# Substitutions in a minibinder against a Roseicyclus cyclic nucleotide-binding domain-containing protein

Target sequence: MRKDDILGLNLDHYPRQSFGAGDVVLSDGSETDRMLVVIDGRLGIDRVSKPLGPGDIVKSIEFFGASHYAGEVRGRGPGQVAVLPRGAVRACLDAQGAMTWNLACALAIEAIAASKEHA

Starting minibinder: MNIENFSESEKKFYEFLKKKGLSEDLIRAFIFLYKLIKNPDDKKLWLKGINRLLERYEDDPEEFVEYLDEVDKIYGNQ

Computed backbone of the complex, before any changes:
Amino acid sequence: MRKDDILGLNLDHYPRQSFGAGDVVLSDGSETDRMLVVIDGRLGIDRVSKPLGPGDIVKSIEFFGASHYAGEVRGRGPGQVAVLPRGAVRACLDAQGAMTWNLACALAIEAIAASKEHA
Amino acid sequence: MNIENFSESEKKFYEFLKKKGLSEDLIRAFIFLYKLIKNPDDKKLWLKGINRLLERYEDDPEEFVEYLDEVDKIYGNQ
Repeated sequence: MRKDDILGLNLDHYPRQSFGAGDVVLSDGSETDRMLVVIDGRLGIDRVSKPLGPGDIVKSIEFFGASHYAGEVRGRGPGQVAVLPRGAVRACLDAQGAMTWNLACALAIEAIAASKEHA
Repeated sequence: MNIENFSESEKKFYEFLKKKGLSEDLIRAFIFLYKLIKNPDDKKLWLKGINRLLERYEDDPEEFVEYLDEVDKIYGNQ
């Protein structure tokens, strides 16, 4: 996948998690202690949403704006994700500017709040 | 900041942020995050958060910066 597509990181330096069709890639209620980036293949978020593909961040607003992921994510076929520790992601955002991490978190919190306003 | 190689949506977002009177450093952070989120459906969710936050601090950019400075303490100190 693109080594500079995300955060300026070389994704080849981070662990890969392989998956097949139906495999649980992200469990409901798991901690947001790492970011998953699709390298190859497709992931299903739910029955109505378009599957995630290469370059996509898995549940990005929960990663930045919540302590735990909501819902599970399964493979739609074979593929891989890169697994980026939360600390590594923060370090990359900090390198972009003093407020970048805090902005990401604040925006994600607001995105979560916006998604709940209809309820 | 050089926006020559931005997509059309990124240029529109940049102009929107400039009209809000945000510092160049803060605009750079917004643009970085906008580019980071490639999935269109995901980007729509992020844009809702962006609009909600900017509307809240529409008339008080100093209070917005102050809130951002405090966000990490709100998250990490529990």

All structures and outcomes here are computed predictions, and none comes from an experiment.

## Ala29Tyr

Ala29Tyr, in the binder's second helix, lowers computed binding. The alanine rests against target Thr100, whereas tyrosine leaves that residue for Gly97 and Leu103. The ring is probably too bulky where the helix runs so close to the target. The starting design remains the template on which candidates are built.

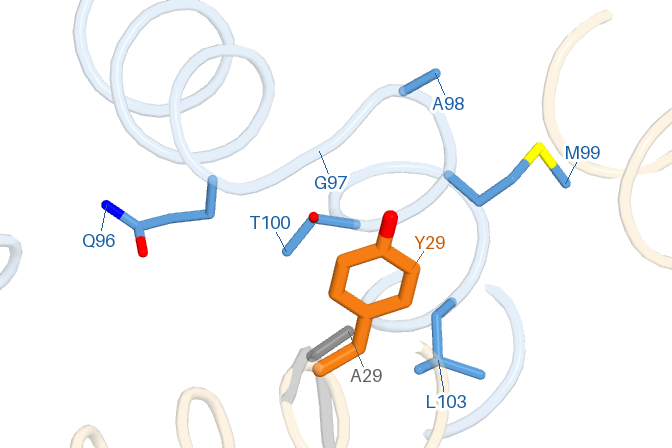
Ala29Tyr near target Gly97, Thr100 and Leu103, with the old side chain gray, the new one orange and target residues blue. Dashes in these pictures mark polar contacts in a single prediction; the text goes by what most predictions agree on, which may be fewer bonds.

## Phe32Leu and Lys38Ala

Computed binding goes down with Phe32Leu and Lys38Ala together. Binder Phe32 lies against target Leu7, Leu93 and Gln96, but the smaller leucine reaches only Gln96. Loop residue 38 merely grazes the target as either lysine or alanine. Lost hydrophobic contact is a plausible cost, though this candidate cannot separate the two substitutions.

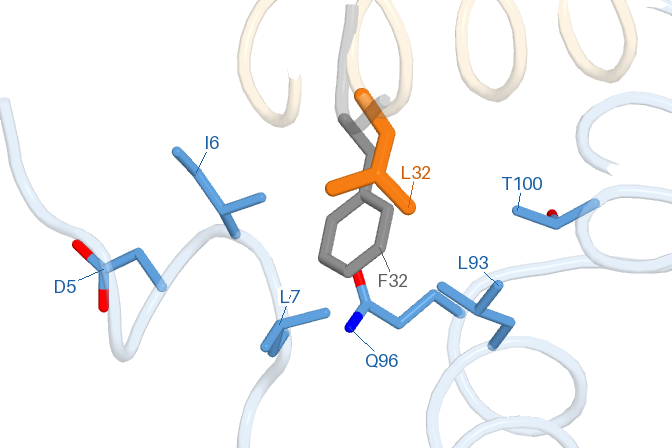
Phe32Leu beside target Leu7, Leu93 and Gln96.

## Leu68Phe

Leu68Phe, in the fourth helix, also reduces computed binding. Leucine sits against target Met99 and Leu103, with a backbone hydrogen bond to Asn102. Phenylalanine extends its packing to Asn102 and Ala106, but the hydrogen bond disappears and binder Leu53 loses its contact with Ala106. The ring may be crowding an already filled space.

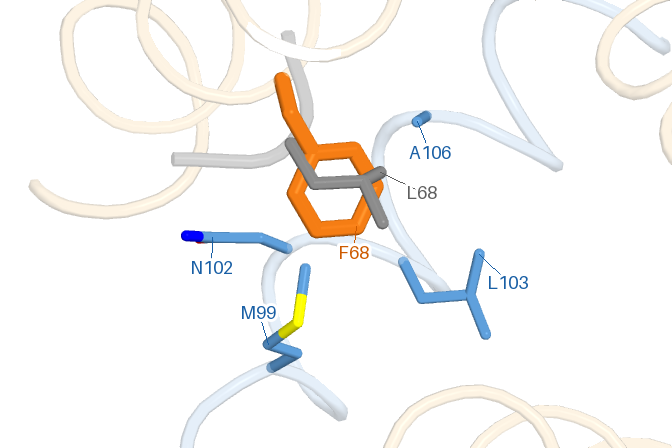
Leu68Phe among target Met99, Asn102, Leu103 and Ala106.

## Lys35Gln

Lys35Gln leaves computed binding about where it was. Neither side chain at this second-helix position makes lasting contact with the target, which may be why removing the charge matters so little. The template keeps its lysine.

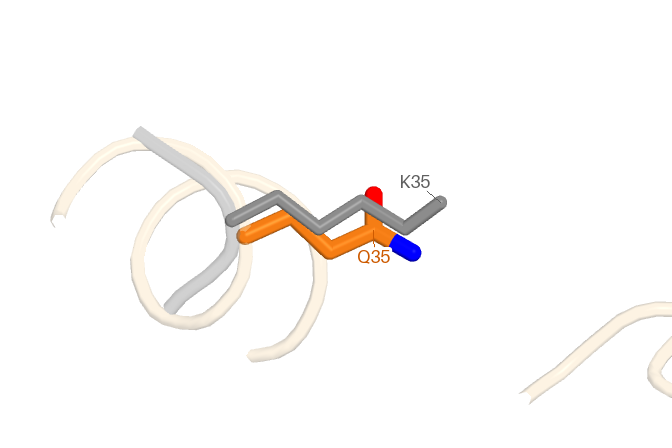
Lys35Gln, with no target residue near enough to draw.

## Lys38Ala

On its own, Lys38Ala brings computed binding down. Lysine skims target Asp5, Gly55 and Asp56, while alanine only brushes Lys3. Next door, binder Asn39 loses its hydrogen bond to Asp56. A positive charge near these aspartates may help position the loop. This substitution could also account for some or all of the drop when paired with Phe32Leu.

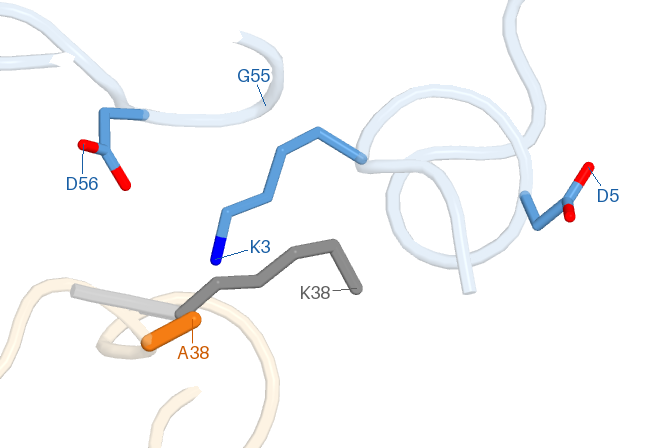
Lys38Ala near target Lys3, Asp5, Gly55 and Asp56.

## Asp72Ser

Computed binding holds steady with Asp72Ser, in the fourth helix. Aspartate forms a salt bridge with target Arg90, and serine instead touches and hydrogen-bonds to Asn102. One polar interaction seems to compensate for the other, and the template stays as it is.

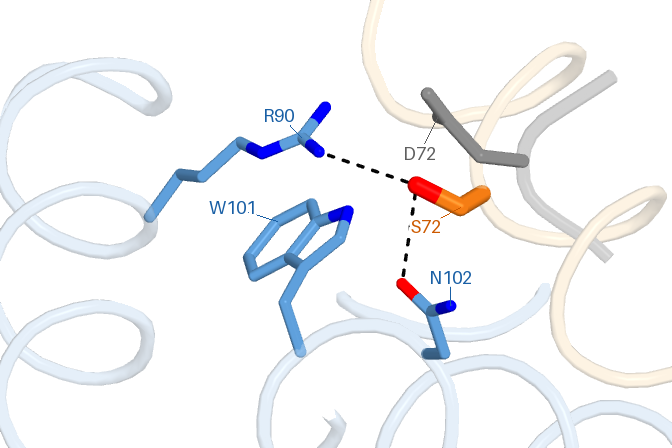
Asp72Ser near target Arg90, Trp101 and Asn102.

## Asp41Glu

Asp41Glu makes no real difference to computed binding and is not kept. In the binder's third helix, aspartate just reaches target Lys50. The longer glutamate carries the same charge and skims Ser49 as well, but remains at the fringe of the interface.

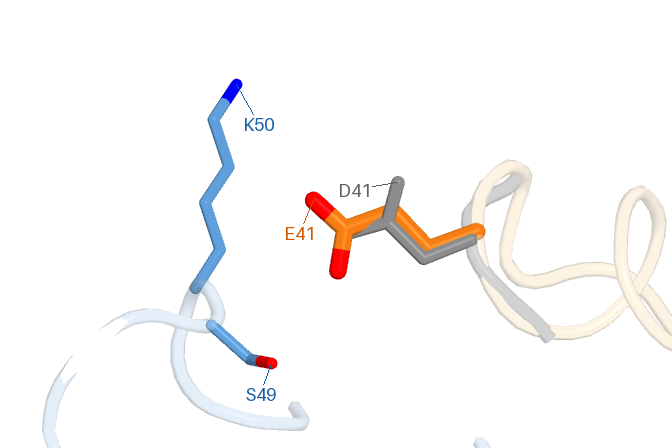
Asp41Glu beside target Ser49 and Lys50.

## Asp69Glu

With Asp69Glu, computed binding is essentially unchanged. The fourth-helix aspartate lightly touches target Met99 and Asn102, and glutamate's extra methylene lets it settle against Met99. That contact apparently adds too little to matter, so the template retains aspartate.

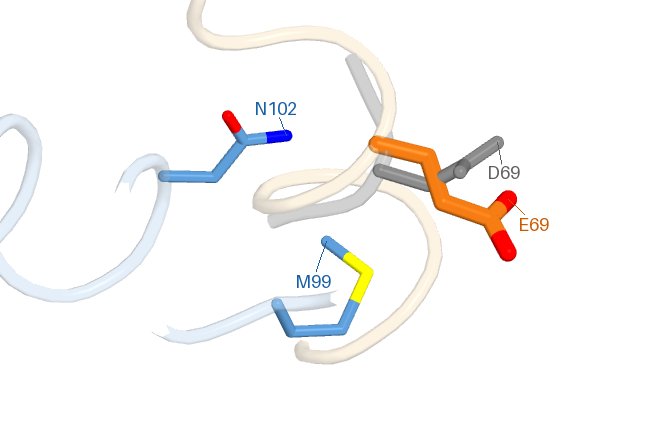
Asp69Glu beside target Met99 and Asn102.

## Leu36Phe

Computed binding falls with Leu36Phe. This second-helix leucine nestles against target Ile6, Leu7 and Ile57, and phenylalanine trades Ile6 for Phe64. Both side chains are hydrophobic, so the likely issue is shape: a branched leucine may fit this patch better than a flat ring.

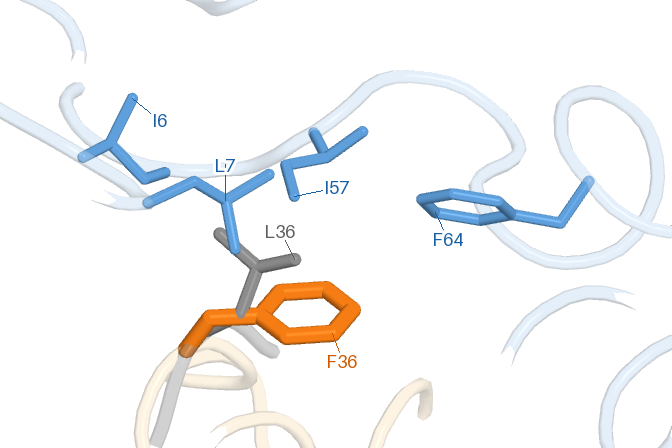
Leu36Phe among target Ile6, Leu7, Ile57 and Phe64.

## Ala29Val

Ala29Val sends computed binding down. Valine preserves alanine's contact with target Thr100 and adds Leu103, so the local contacts alone do not explain the loss. Taken with the tyrosine result, it suggests that there is little room here. Valine's weaker preference for helices may also contribute.

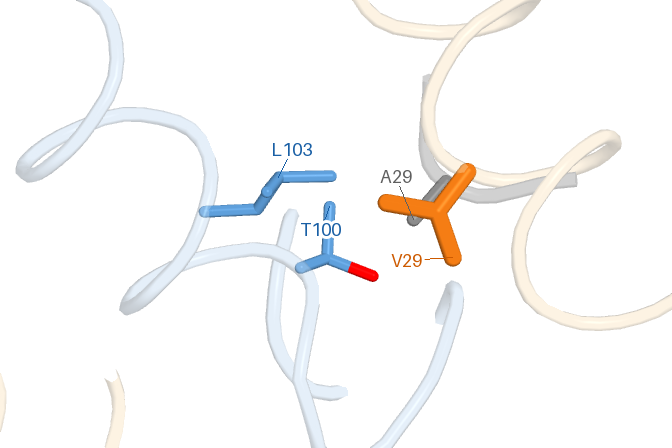
Ala29Val against target Thr100 and Leu103.

## Arg52Lys and Tyr67Leu

The pair Arg52Lys and Tyr67Leu lowers computed binding. From the third helix, binder Arg52 forms salt bridges with target Glu110 and Glu117. Lysine still lies against Glu110 but bridges only to Glu117. In the fourth helix, Tyr67 grazes target Ala106 and Glu110, and leucine grazes just the latter.

Arginine's broad guanidinium group may be better at spanning the glutamates, although either substitution could be responsible.

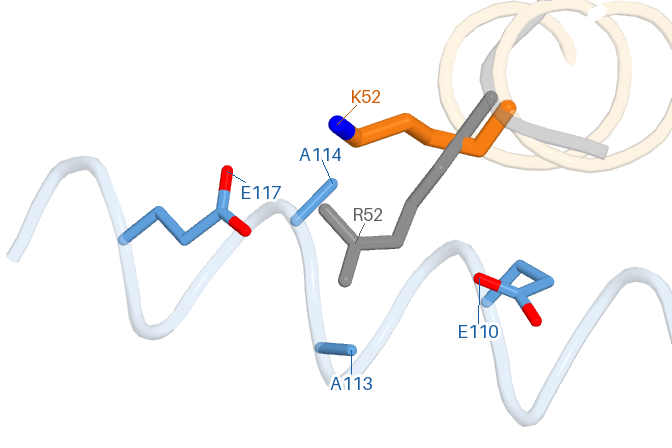
Arg52Lys facing target Glu110 and Glu117.

## Lys38Tyr and Leu45Tyr

Computed binding drops when Lys38Tyr accompanies Leu45Tyr. Like the earlier lone alanine, Tyr38 only brushes target Lys3, and binder Asn39 again loses its hydrogen bond to Asp56. In the third helix, position 45 gives up target Ile61 for Ser115, leaving a hydrophobic partner for a polar one. Both changes could be costly, and their shares are unknown.

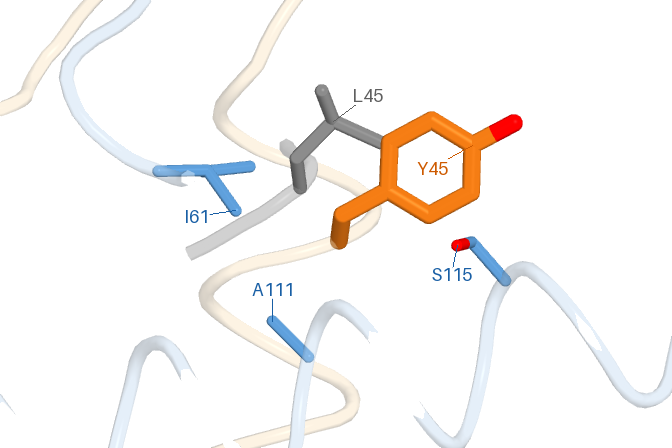
Leu45Tyr near target Ile61, Ala111 and Ser115.

## Asp69Lys and Val71Ala

Asp69Lys and Val71Ala together raise computed binding. Where the aspartate only skimmed the target, Lys69 makes a backbone hydrogen bond with Asn102. Position 71 moves from target Asn102 to Cys105 and Ala106. Elsewhere, binder Lys48 reaches target Ala114, and Arg52 and Arg56 engage Glu110 more fully.

The small, helix-friendly alanine may let the fourth helix sit closer, but neither substitution is tested alone, so the credit belongs to the pair. This candidate becomes the template.

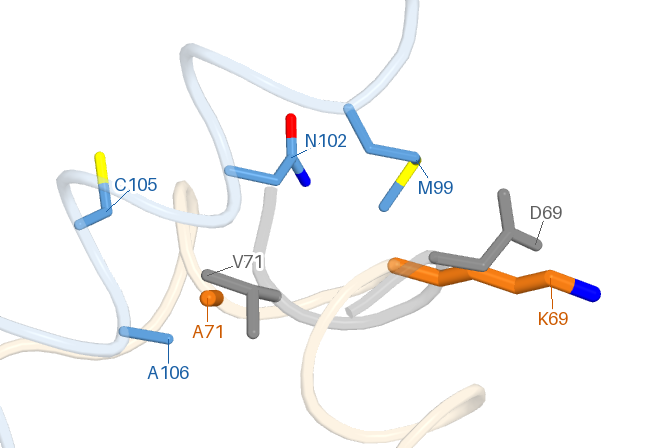
Val71Ala and Asp69Lys near target Met99, Asn102, Cys105 and Ala106.

## Lys35Gln on the new template

Lys35Gln again has no appreciable effect on computed binding. Position 35 still lacks a stable partner on the target, whether lysine or glutamine, and the substitution is left behind.

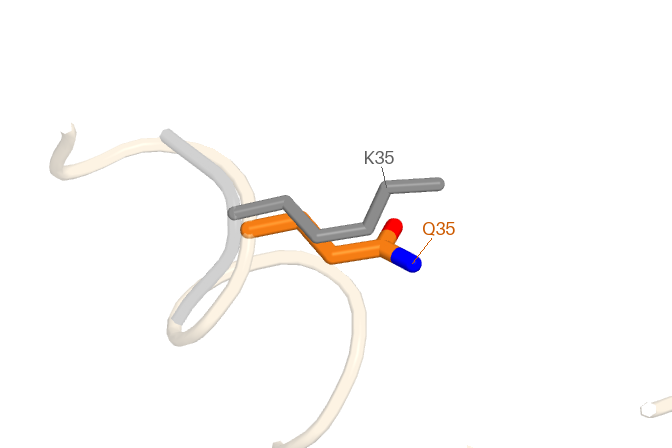
Lys35Gln on the new template, with no target residue within drawing range.

## Tyr75Ala

Computed binding goes up with Tyr75Ala, near the end of the fourth helix. In the template, the tyrosine leans on target loop residues Ala66 and Ser67. Alanine instead tucks against Gly65 and Ile109, and its backbone hydrogen-bonds to the backbone of Ser67. Binder Asp72 gains a hydrogen bond to target Trp101, while Leu68 and Lys69 lose their backbone bonds to Asn102.

Removing the ring probably lets the two main chains approach closely enough to pair. The substitution joins the template.

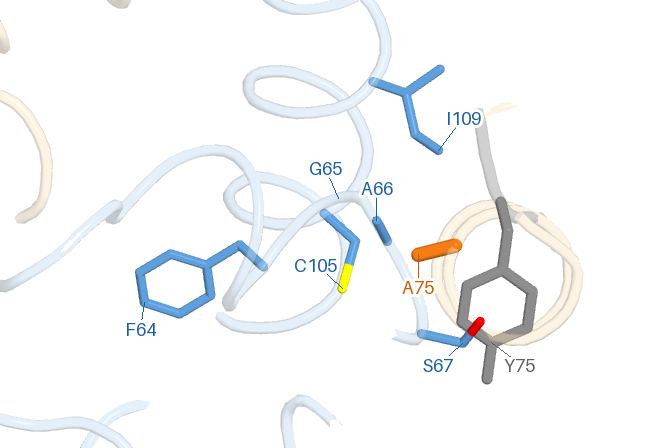
Tyr75Ala beside target Gly65, Ala66, Ser67 and Ile109.

## Arg28Glu

Arg28Glu leaves computed binding roughly level. Both side chains at this second-helix position make only glancing contact with target Gln96, so the charge reversal probably has little to act on. The template keeps arginine.

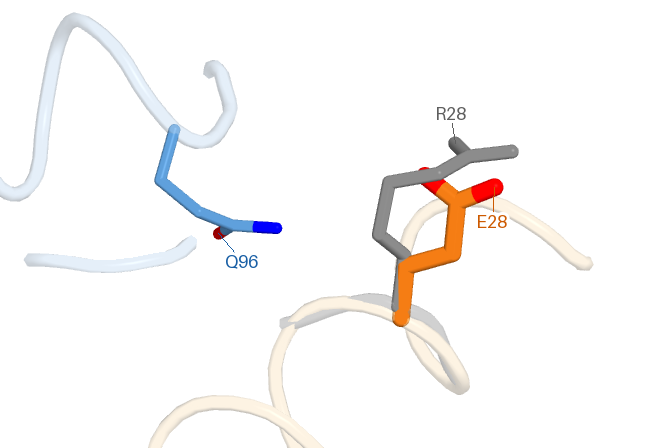
Arg28Glu near target Gln96.

## The resulting design

The best design carries Asp69Lys, Val71Ala and Tyr75Ala, all in the fourth helix. Its computed binding exceeds that of the starting design, and its interface is predicted with confidence.

Final sequence: MNIENFSESEKKFYEFLKKKGLSEDLIRAFIFLYKLIKNPDDKKLWLKGINRLLERYEDDPEEFVEYLKEADKIAGNQ

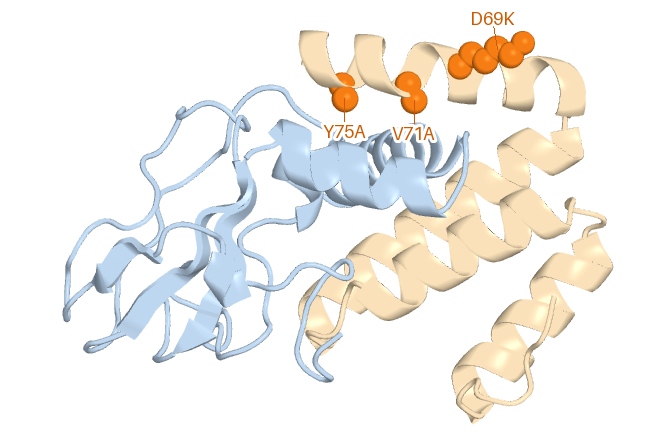
The final complex, with the target pale blue, the binder pale orange and the side chains that differ from the start as orange spheres.

## What this target wants from a binder

The predictions favor a closely fitted hydrophobic center. Binder Phe30, Leu33, Trp46, Ile50, Leu53 and Leu68 cover the target helix around Leu103 and Leu107. Nearby, binder Phe32 meets target Leu93, Leu36 meets Ile6, Leu7 and Ile57, and Leu45 meets Ile61. Many of these positions go untested, so their roles are inferred from contacts. At 36 and 68, leucine is favored over phenylalanine.

Polar side chains surround this center. Binder Arg52 pairs with target Glu110 and Glu117, and Arg56 with Glu110. Binder Asn39 hydrogen-bonds to target Asp56, and Asp42 and Trp46 to Ser60. Lysine is favored at binder position 38, despite its light contact. Position 72 accepts aspartate or serine, and the changes tried at 28, 35 and 41 make little difference.

Where the binder runs closest to the target, the predictions favor alanine: at 29 against Thr100, at 75 beside the Gly65 to Ser67 loop, and at 71 against Cys105 and Ala106, the last tested only together with Lys69. They argue against adding bulk to snug sites, even when a larger side chain touches more of the target.